# Fitting a helical minibinder to a Flavobacterium threonine transporter

The starting design was a 65-residue minibinder that rested mainly on its first two helices against a threonine transporter from Flavobacterium. The target sequence may represent just one domain of that protein.

Target: MMKNNAFNNSVDSGLRILCILNEFYPTGFDLQTLIYLDYIAIHSEDFGSELLSLHPNVPYRTGEIFVRRTSIKQGLDLYHAKGLIQISYQSDGLIYLASENSNHFIETLQEEYTVELLKRTNWLSKYLSGIDKNTLKNIIESQTEKINHEFKIGLLR

Starting binder: RRSRRFLLRLISSARTPEDFEFLVSIIARYNPQPEYIEALLAKADQNPEFAEFRAFLEELLRAAQ

This is the structural model for those sequences.
Amino acid sequence: MMKNNAFNNSVDSGLRILCILNEFYPTGFDLQTLIYLDYIAIHSEDFGSELLSLHPNVPYRTGEIFVRRTSIKQGLDLYHAKGLIQISYQSDGLIYLASENSNHFIETLQEEYTVELLKRTNWLSKYLSGIDKNTLKNIIESQTEKINHEFKIGLLR
Amino acid sequence: RRSRRFLLRLISSARTPEDFEFLVSIIARYNPQPEYIEALLAKADQNPEFAEFRAFLEELLRAAQ
């Protein structure tokens, strides 16, 4: 018997995060940055990519972000327990990074979705090569605030 | 090819129900080819701890063929 949707969501989210971390190896990121990077990678069109977004835009994207945060955290824990994601302690908190074996694992899963995901993580790394962490944070927060505002207005009408 | 052998080795080396369940989930979602599903079935047939996955794997194999 397979586990419920929460487990499968953590397997899926963990794989996306692993692909992102593998692309940036040996650079690591904190949880909040990984949530931003995951969002950009699967909604690439919204950030100027020629690559079509892998996930559909949903009304009031705030709900998507909340669900995604939970599954990303669970995915990090799952893949850390499997030795595919490592944790580094730094002055500003916990930093997650790919293990040295992450690339071999990802290569075992080369089907259509994973191939398309790796195109987006590759695009992401190049597109963001000149952008610092604070600039990235501000870009994402601006998008999130617009979505939160629209959601609030939609509910109150 | 190299990924085929690596994935088959991961399946053969699974020792705990947690490791097996992870591989079942990953293969079912990201590489559901008959060769890997059959390898998972063979592992489940050999190990009573993994037997609970057999019905799912049999259904997955039928869908993959």
């Amino acid at each position: 018997m397979m586990k419920n949707n929460a487990f499968n969501n953590s397997v899926d989210s963990g794989l996306r995060i692993l692909c992102i971390l593998n692309e940036f190896y040996p650079t690591g990121f904190d949880l909040q940055t990984l949530i931003y990077l995951d969002y950009i990678a699967i909604h690439s069109e919204d950030f100027g990519s020629e690559l079509l977004s892998l996930h559909p835009n949903v009304p009031y994207r705030t709900g998507e972000i909340f669900v995604r945060r939970t599954s990303i955290k669970q995915g990090l824990d799952l893949y850390h327990a499997k030795g595919l994601i490592q944790i580094s302690y730094q002055s500003d908190g916990l930093i997650y990074l790919a293990s040295e074996n992450s690339n071999h694992f990802i290569e075992t899963l080369q089907e259509e979705y994973t191939v398309e995901l790796l195109k987006r993580t590759n695009w992401l790394s190049k597109y963001l090569s000149g952008i610092d962490k604070n600039t990235l944070k501000n870009i994402i927060e601006s998008q999130t605030e617009k979505i939160n505002h629209e959601f609030k207005i939609g509910l109150l009408r | 090819r190299r990924s085929r052998r690596f994935l088959l080795r991961l399946i053969s080396s699974a020792r705990t129900p947690e490791d097996f369940e992870f591989l079942v989930s990953i293969i079912a979602r990201y590489n559901p080819q008959p060769e890997y599903i059959e390898a998972l079935l063979a592992k489940a047939d050999q190990n009573p701890e993994f037997a609970e996955f057999r019905a799912f794997l049999e259904e997955l194999l039928r869908a993959a063929q």

All structures and changes in binding described here were computed, and none was measured.

Helix 2 made most of the contacts. Its Phe22, Ile26 and Tyr30 lay on a largely hydrophobic surface that included the target's Phe105 and Leu109, while its Asp19 and Arg29 formed salt bridges with target Lys82 and Asp12, respectively. Helix 1 ran along the target's His104, Phe105, Glu107 and Thr108, and Phe53 and Phe56 of helix 4 touched the target's N-terminus. Each round mutated the baseline, meaning the best design so far.

## The face and edge of helix 2

In round 1, Tyr30His in the binder's contact face was predicted to disfavor binding. The tyrosine had hydrogen-bonded to target Asp12 and leaned against target Leu15, Leu109 and Tyr113. The variant could not be placed reliably, perhaps because histidine's smaller, more polar ring suited those neighbors less well. The starting design remained the baseline.

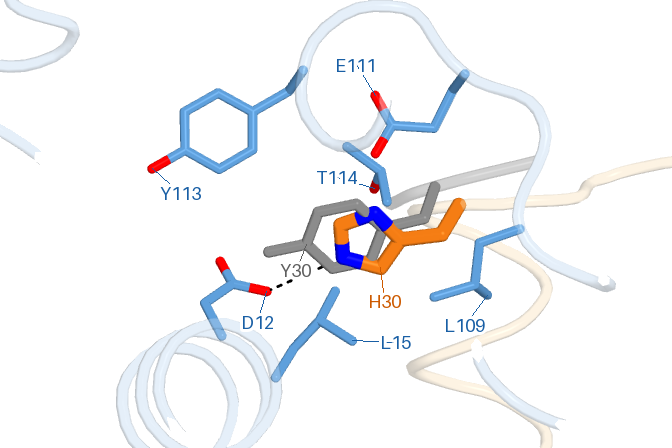
Tyr30His near target Asp12, Leu15, Leu109 and Tyr113, with the old side chain in gray, the new one in orange and target residues in blue. Throughout, dashed lines are the polar contacts of just the one model drawn; only those that persist from model to model count as bonds in the text.

Round 2 tried Glu21Lys, and predicted binding rose. Both side chains lay against target Phe7, so no new contact explained the gain. Lysine's long, positively charged side chain may be a better partner for an aromatic ring than a carboxylate is. Lys21 joined the baseline.

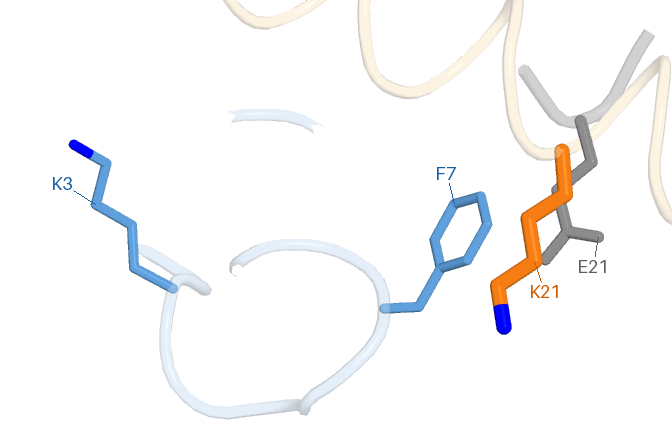
Glu21Lys beside target Lys3 and Phe7.

When round 3 repeated Tyr30His on this baseline, computed binding went down. Histidine kept the hydrogen bond to target Asp12 and added one to target Glu111, but lost touch with target Tyr113. The extra polar contact apparently did not make up for tyrosine's larger ring, and the mutation was dropped.

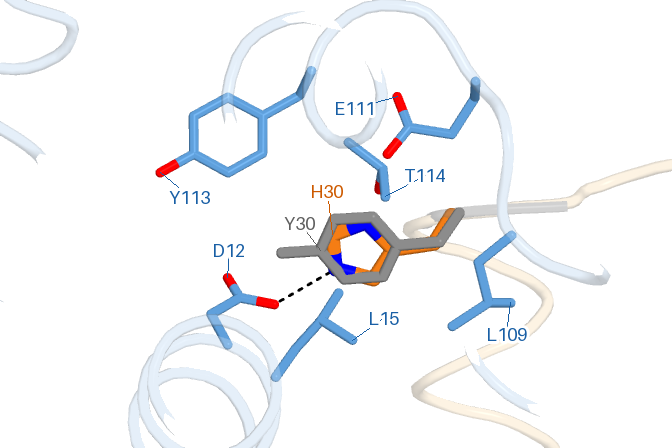
Tyr30His among target Asp12, Leu109, Glu111 and Tyr113.

Judged against the baseline, round 4's Lys21Gly and Asn31Leu variant had a far looser predicted hold. Glycine only grazed target Phe7. Leucine still touched target Thr108 and Leu109, but could not replace asparagine's hydrogen bond to the Thr108 backbone. Either loss, or glycine's tendency to weaken helices, could have been responsible, and neither mutation was kept.

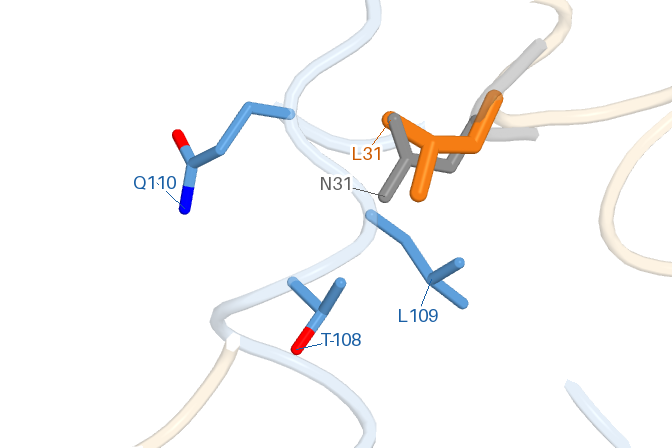
Asn31Leu next to target Thr108, Leu109 and Gln110.

## Around the target's Thr108

Round 5's Arg4Ser, in helix 1, had a neutral influence on modelled binding. Arginine had only brushed target Thr108 and serine made no lasting contact, so there seemed to be little to lose. The baseline kept Arg4.

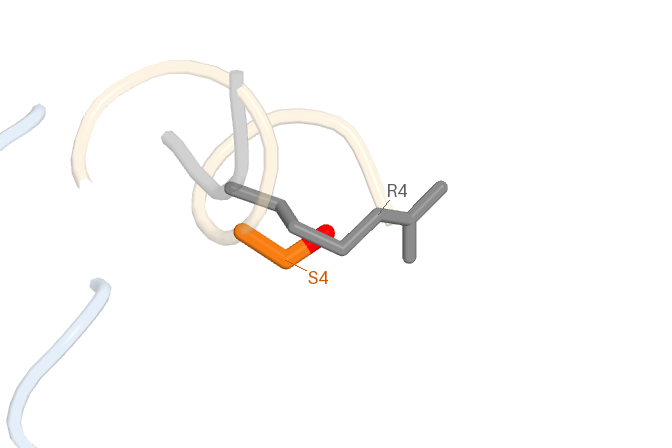
Arg4Ser, with no target residue close enough to be drawn.

Round 6 tried Asn31Tyr, and predicted binding dropped steeply. No dependable bound arrangement emerged. Asparagine's compact amide had reached the backbone of target Thr108, and a bulky ring probably could not reproduce that geometry. Asn31 stayed.

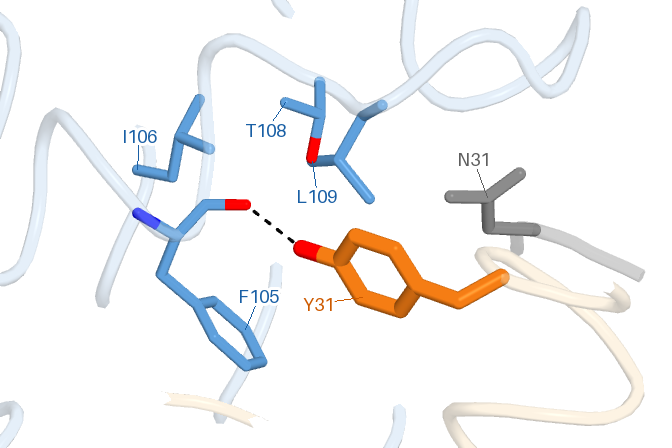
Asn31Tyr near target Phe105, Ile106, Thr108 and Leu109.

## Charges and hydrophobic contacts along helix 2

With Lys21Arg in round 7, computed binding stayed put. Arginine maintained the contact with target Phe7 and also reached target Asn4, suggesting that either long, positive side chain could serve. Lysine remained in the baseline.

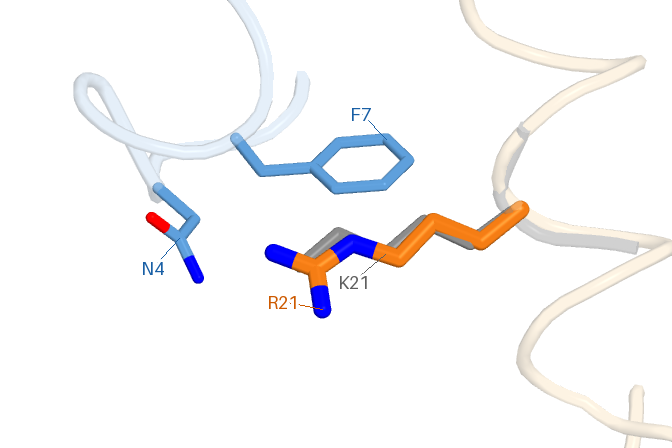
Lys21Arg beside target Asn4 and Phe7.

Compared with the baseline, round 8's Arg29Tyr variant had a looser modelled grip. The salt bridge to target Asp12 disappeared, leaving only glancing contacts with target Met2, Lys3, Asn8 and Glu111. A neutral ring seemed a poor substitute for the charge pair, so Arg29 was retained.

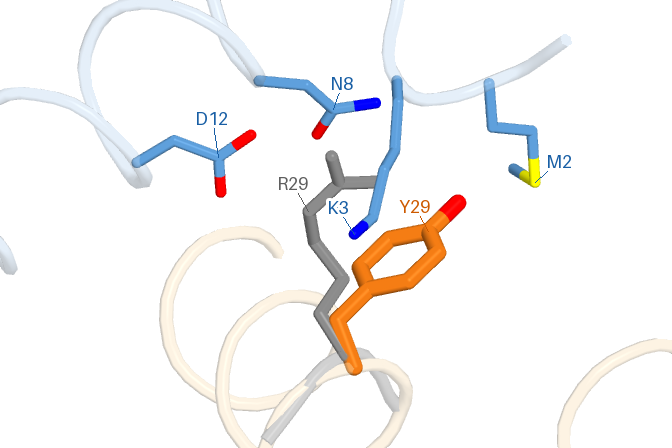
Arg29Tyr with target Met2, Lys3, Asn8 and Asp12.

In round 9, Phe22Lys together with Arg29Tyr was predicted to strongly disfavor binding. The variant's position on the target became uncertain, and it was discarded. Phe22 had nestled among target Leu78, Tyr79, Lys82 and Phe105, where lysine would put a charge beside hydrophobic groups and another positive residue. That probably added to the cost of Arg29Tyr, although Phe22Lys was never tested alone.

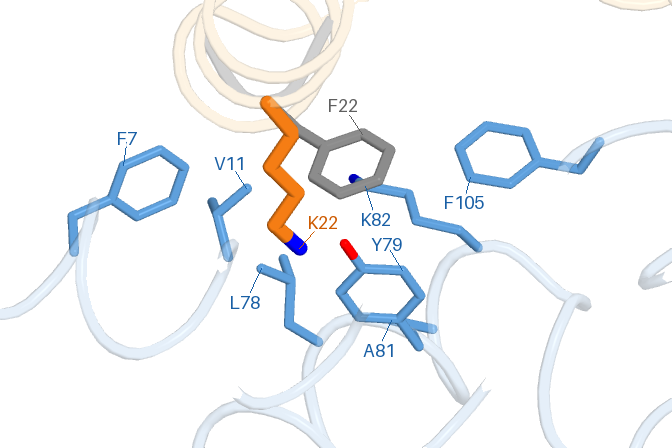
Phe22Lys, laid onto the earlier design's pose, among target Leu78, Tyr79, Lys82 and Phe105.

Round 10 tried Lys21Val, and expected binding fell sharply. Valine still touched target Phe7, but the binder's Ser25 lost its hydrogen bond to target Asn8, and its Ile26 lost contact with target Leu109. A short, branched, uncharged residue may have changed how the helix sat. The baseline was unchanged.

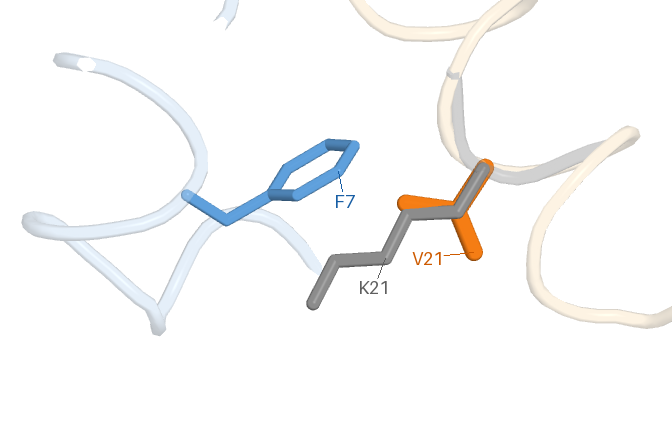
Lys21Val next to target Phe7.

With Ile26Leu in round 11, predicted binding went down a long way. Both isomers contacted target Phe105 and Leu109, yet the hydrogen bond from binder Ser25 to target Asn8 vanished, as did the contact between binder Asn31 and target Leu109. Moving the side chain's branch point may have been enough to disturb the fit nearby. Ile26 stayed.

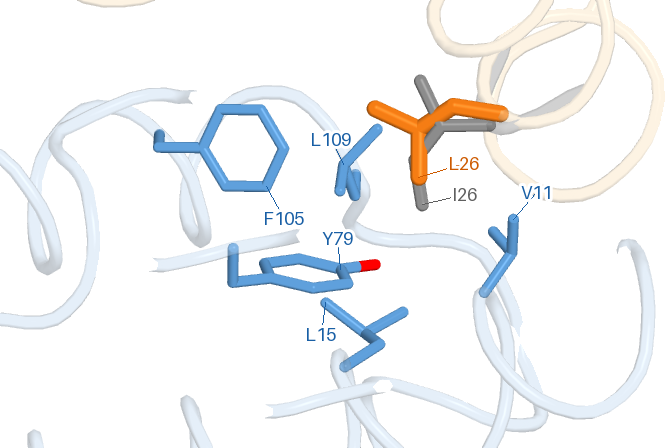
Ile26Leu among target Val11, Leu15, Tyr79, Phe105 and Leu109.

Set against the baseline, round 12's Tyr30Trp variant had a much looser computed hold. It found no convincing placement and was set aside. Tryptophan lacks the hydroxyl that had bonded to target Asp12, and its double ring may have been too broad for the space beside target Leu15, Leu109 and Tyr113.

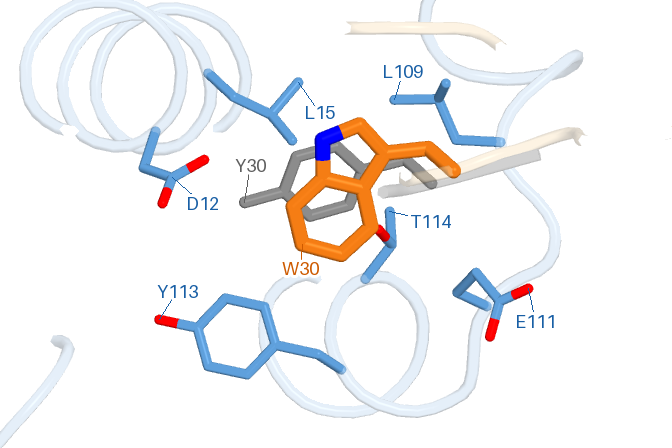
Tyr30Trp near target Asp12, Leu15, Leu109 and Tyr113.

## Helix 1 and the rim of the interface

In round 13, Leu7Arg on the binder's first helix was predicted to heavily disfavor binding. Leucine had rested on target Thr108, whereas the arginine variant could not be positioned with confidence. A long, charged side chain was plausibly hard to accommodate where the helices met. Leu7 was kept.

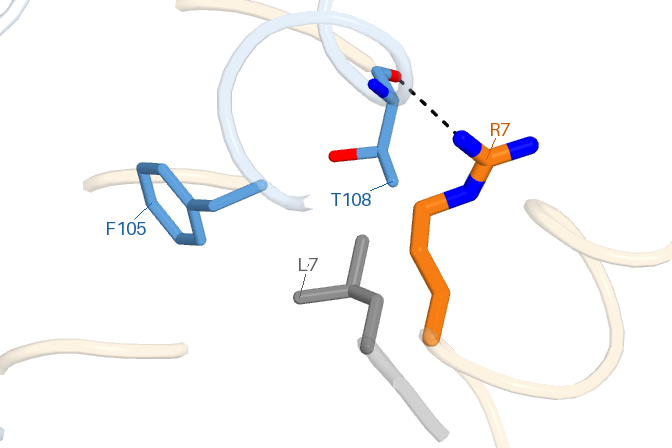
Leu7Arg beside target Phe105 and Thr108.

Round 14 tried Asp19Phe, and modelled binding plunged. Phenylalanine could not supply aspartate's salt bridge to target Lys82, and no reliable complex emerged. The charge pair likely helped anchor this end of helix 2, and it stayed in the baseline.

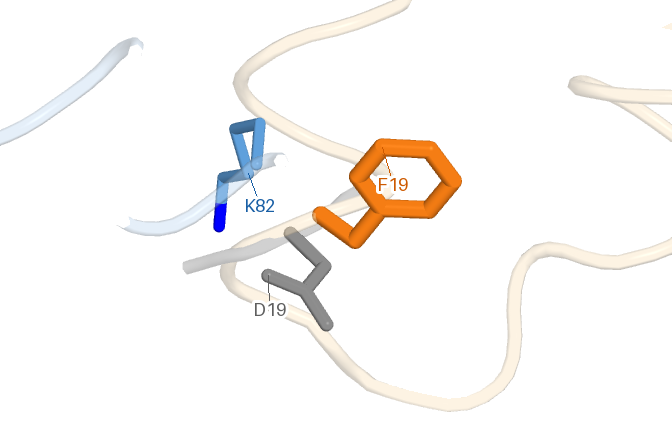
Asp19Phe next to target Lys82.

With Ser3Pro and Leu8Gln in round 15, predicted binding stayed about where it was. Proline gave up serine's hydrogen bonds to target Glu107 and the backbone of target His104, while neither residue at binder position 8 steadily touched the target. Those bonds may have been worth little, or a new contact between binder Phe6 and target Thr108 may have compensated. Neither mutation was carried forward.

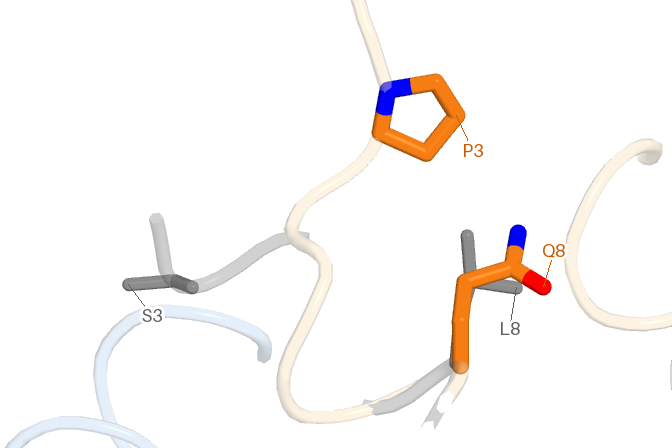
Ser3Pro and Leu8Gln, with the old binder laid onto the new pose and no target residue near enough to be drawn.

## Helix 2 and its neighbors

Judged against the baseline, round 16's Pro32Asn variant had a firmer predicted hold. Neither residue at this loop position made a persistent target contact, and two contacts elsewhere were lost, so the contacts did not explain the gain. Replacing rigid proline may have let the loop after helix 2 relax. Asn32 entered the baseline.

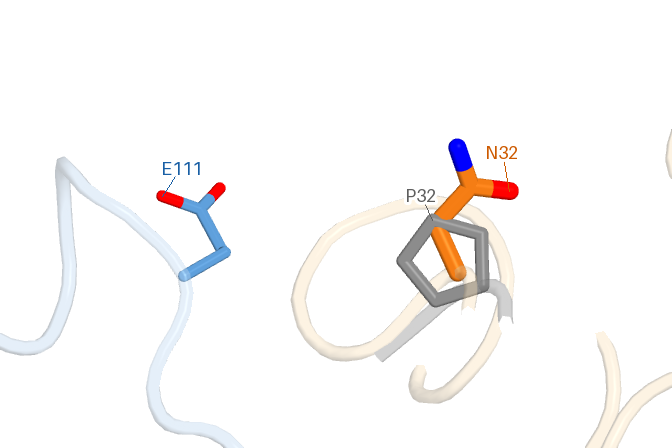
Pro32Asn near target Glu111.

In round 17, Tyr30His combined with Tyr36Ala strongly disfavored computed binding. Histidine retained tyrosine's partners, target Asp12, Leu15, Leu109 and Tyr113, while alanine in helix 3 lost only a faint contact with target Thr108. Those small changes hardly accounted for the result. Looser packing or weaker support for the binder's fold might have, but the two mutations' shares could not be separated, and both were dropped.

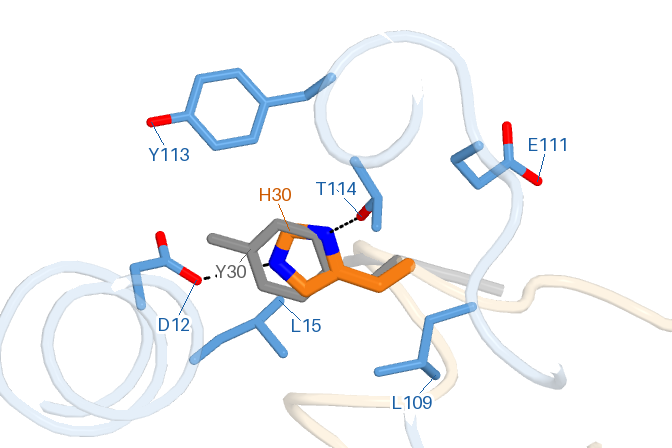
Tyr30His with target Asp12, Leu15, Leu109 and Tyr113.

Round 18 tried Leu10Met with Ser25Ala, and predicted binding rose. Methionine lay against target Phe105, just as leucine had. In this baseline, Ser25 only skimmed target Met1, Phe7, Asn8 and Val11, whereas alanine settled against Val11. A small, nonpolar, helix-favoring residue plausibly suited that spot, though flexible methionine might also have fitted better. Both were kept, and neither could be credited alone.

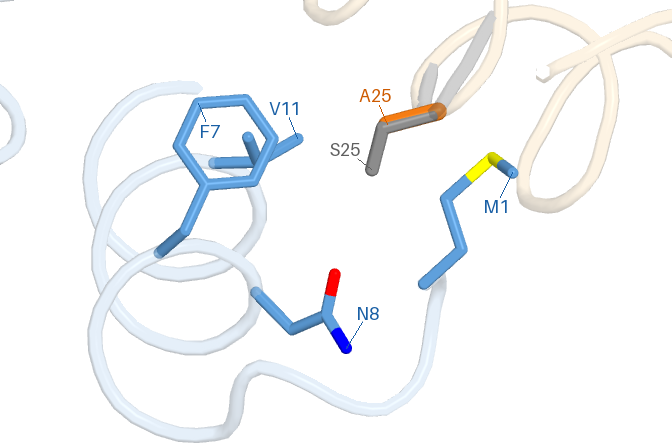
Ser25Ala among target Met1, Phe7, Asn8 and Val11.

## The interface as a whole

The best design carried Leu10Met, Glu21Lys, Ser25Ala and Pro32Asn. Its interface was modelled with confidence, and its predicted binding was far better than the starting design's.

Final binder: RRSRRFLLRMISSARTPEDFKFLVAIIARYNNQPEYIEALLAKADQNPEFAEFRAFLEELLRAAQ

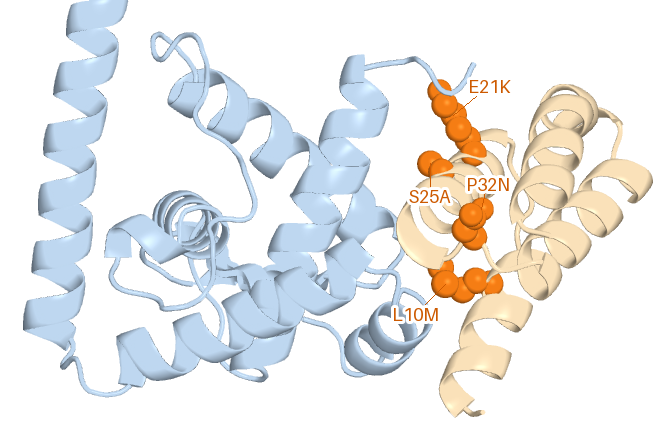
The final complex, with the target in pale blue, the binder in pale orange and side chains that differ from the start as orange spheres.

The predictions favored a closely fitted hydrophobic face on helix 2: Phe22 against target Leu78, Tyr79 and Phe105, Ile26 against target Val11, Phe105 and Leu109, and Tyr30 combining ring packing with a hydrogen bond to target Asp12. Around that face they favored matched polar groups, with Asp19 facing target Lys82, Arg29 facing target Asp12, and Asn31 reaching the backbone of target Thr108.

Binder position 21 did best with a long, positive side chain beside target Phe7. The best design also had nonpolar residues at positions 7 and 10, a small alanine at 25, and asparagine in place of proline at 32, while positions 3, 4 and 8 tolerated the changes tried. The predictions argued against breaking either salt bridge, putting positive charge at 7 or probably 22, shortening the side chain at 21, adding bulk at 31, or resizing the ring at 30. At position 26, even exchanging isoleucine for leucine carried a large predicted cost.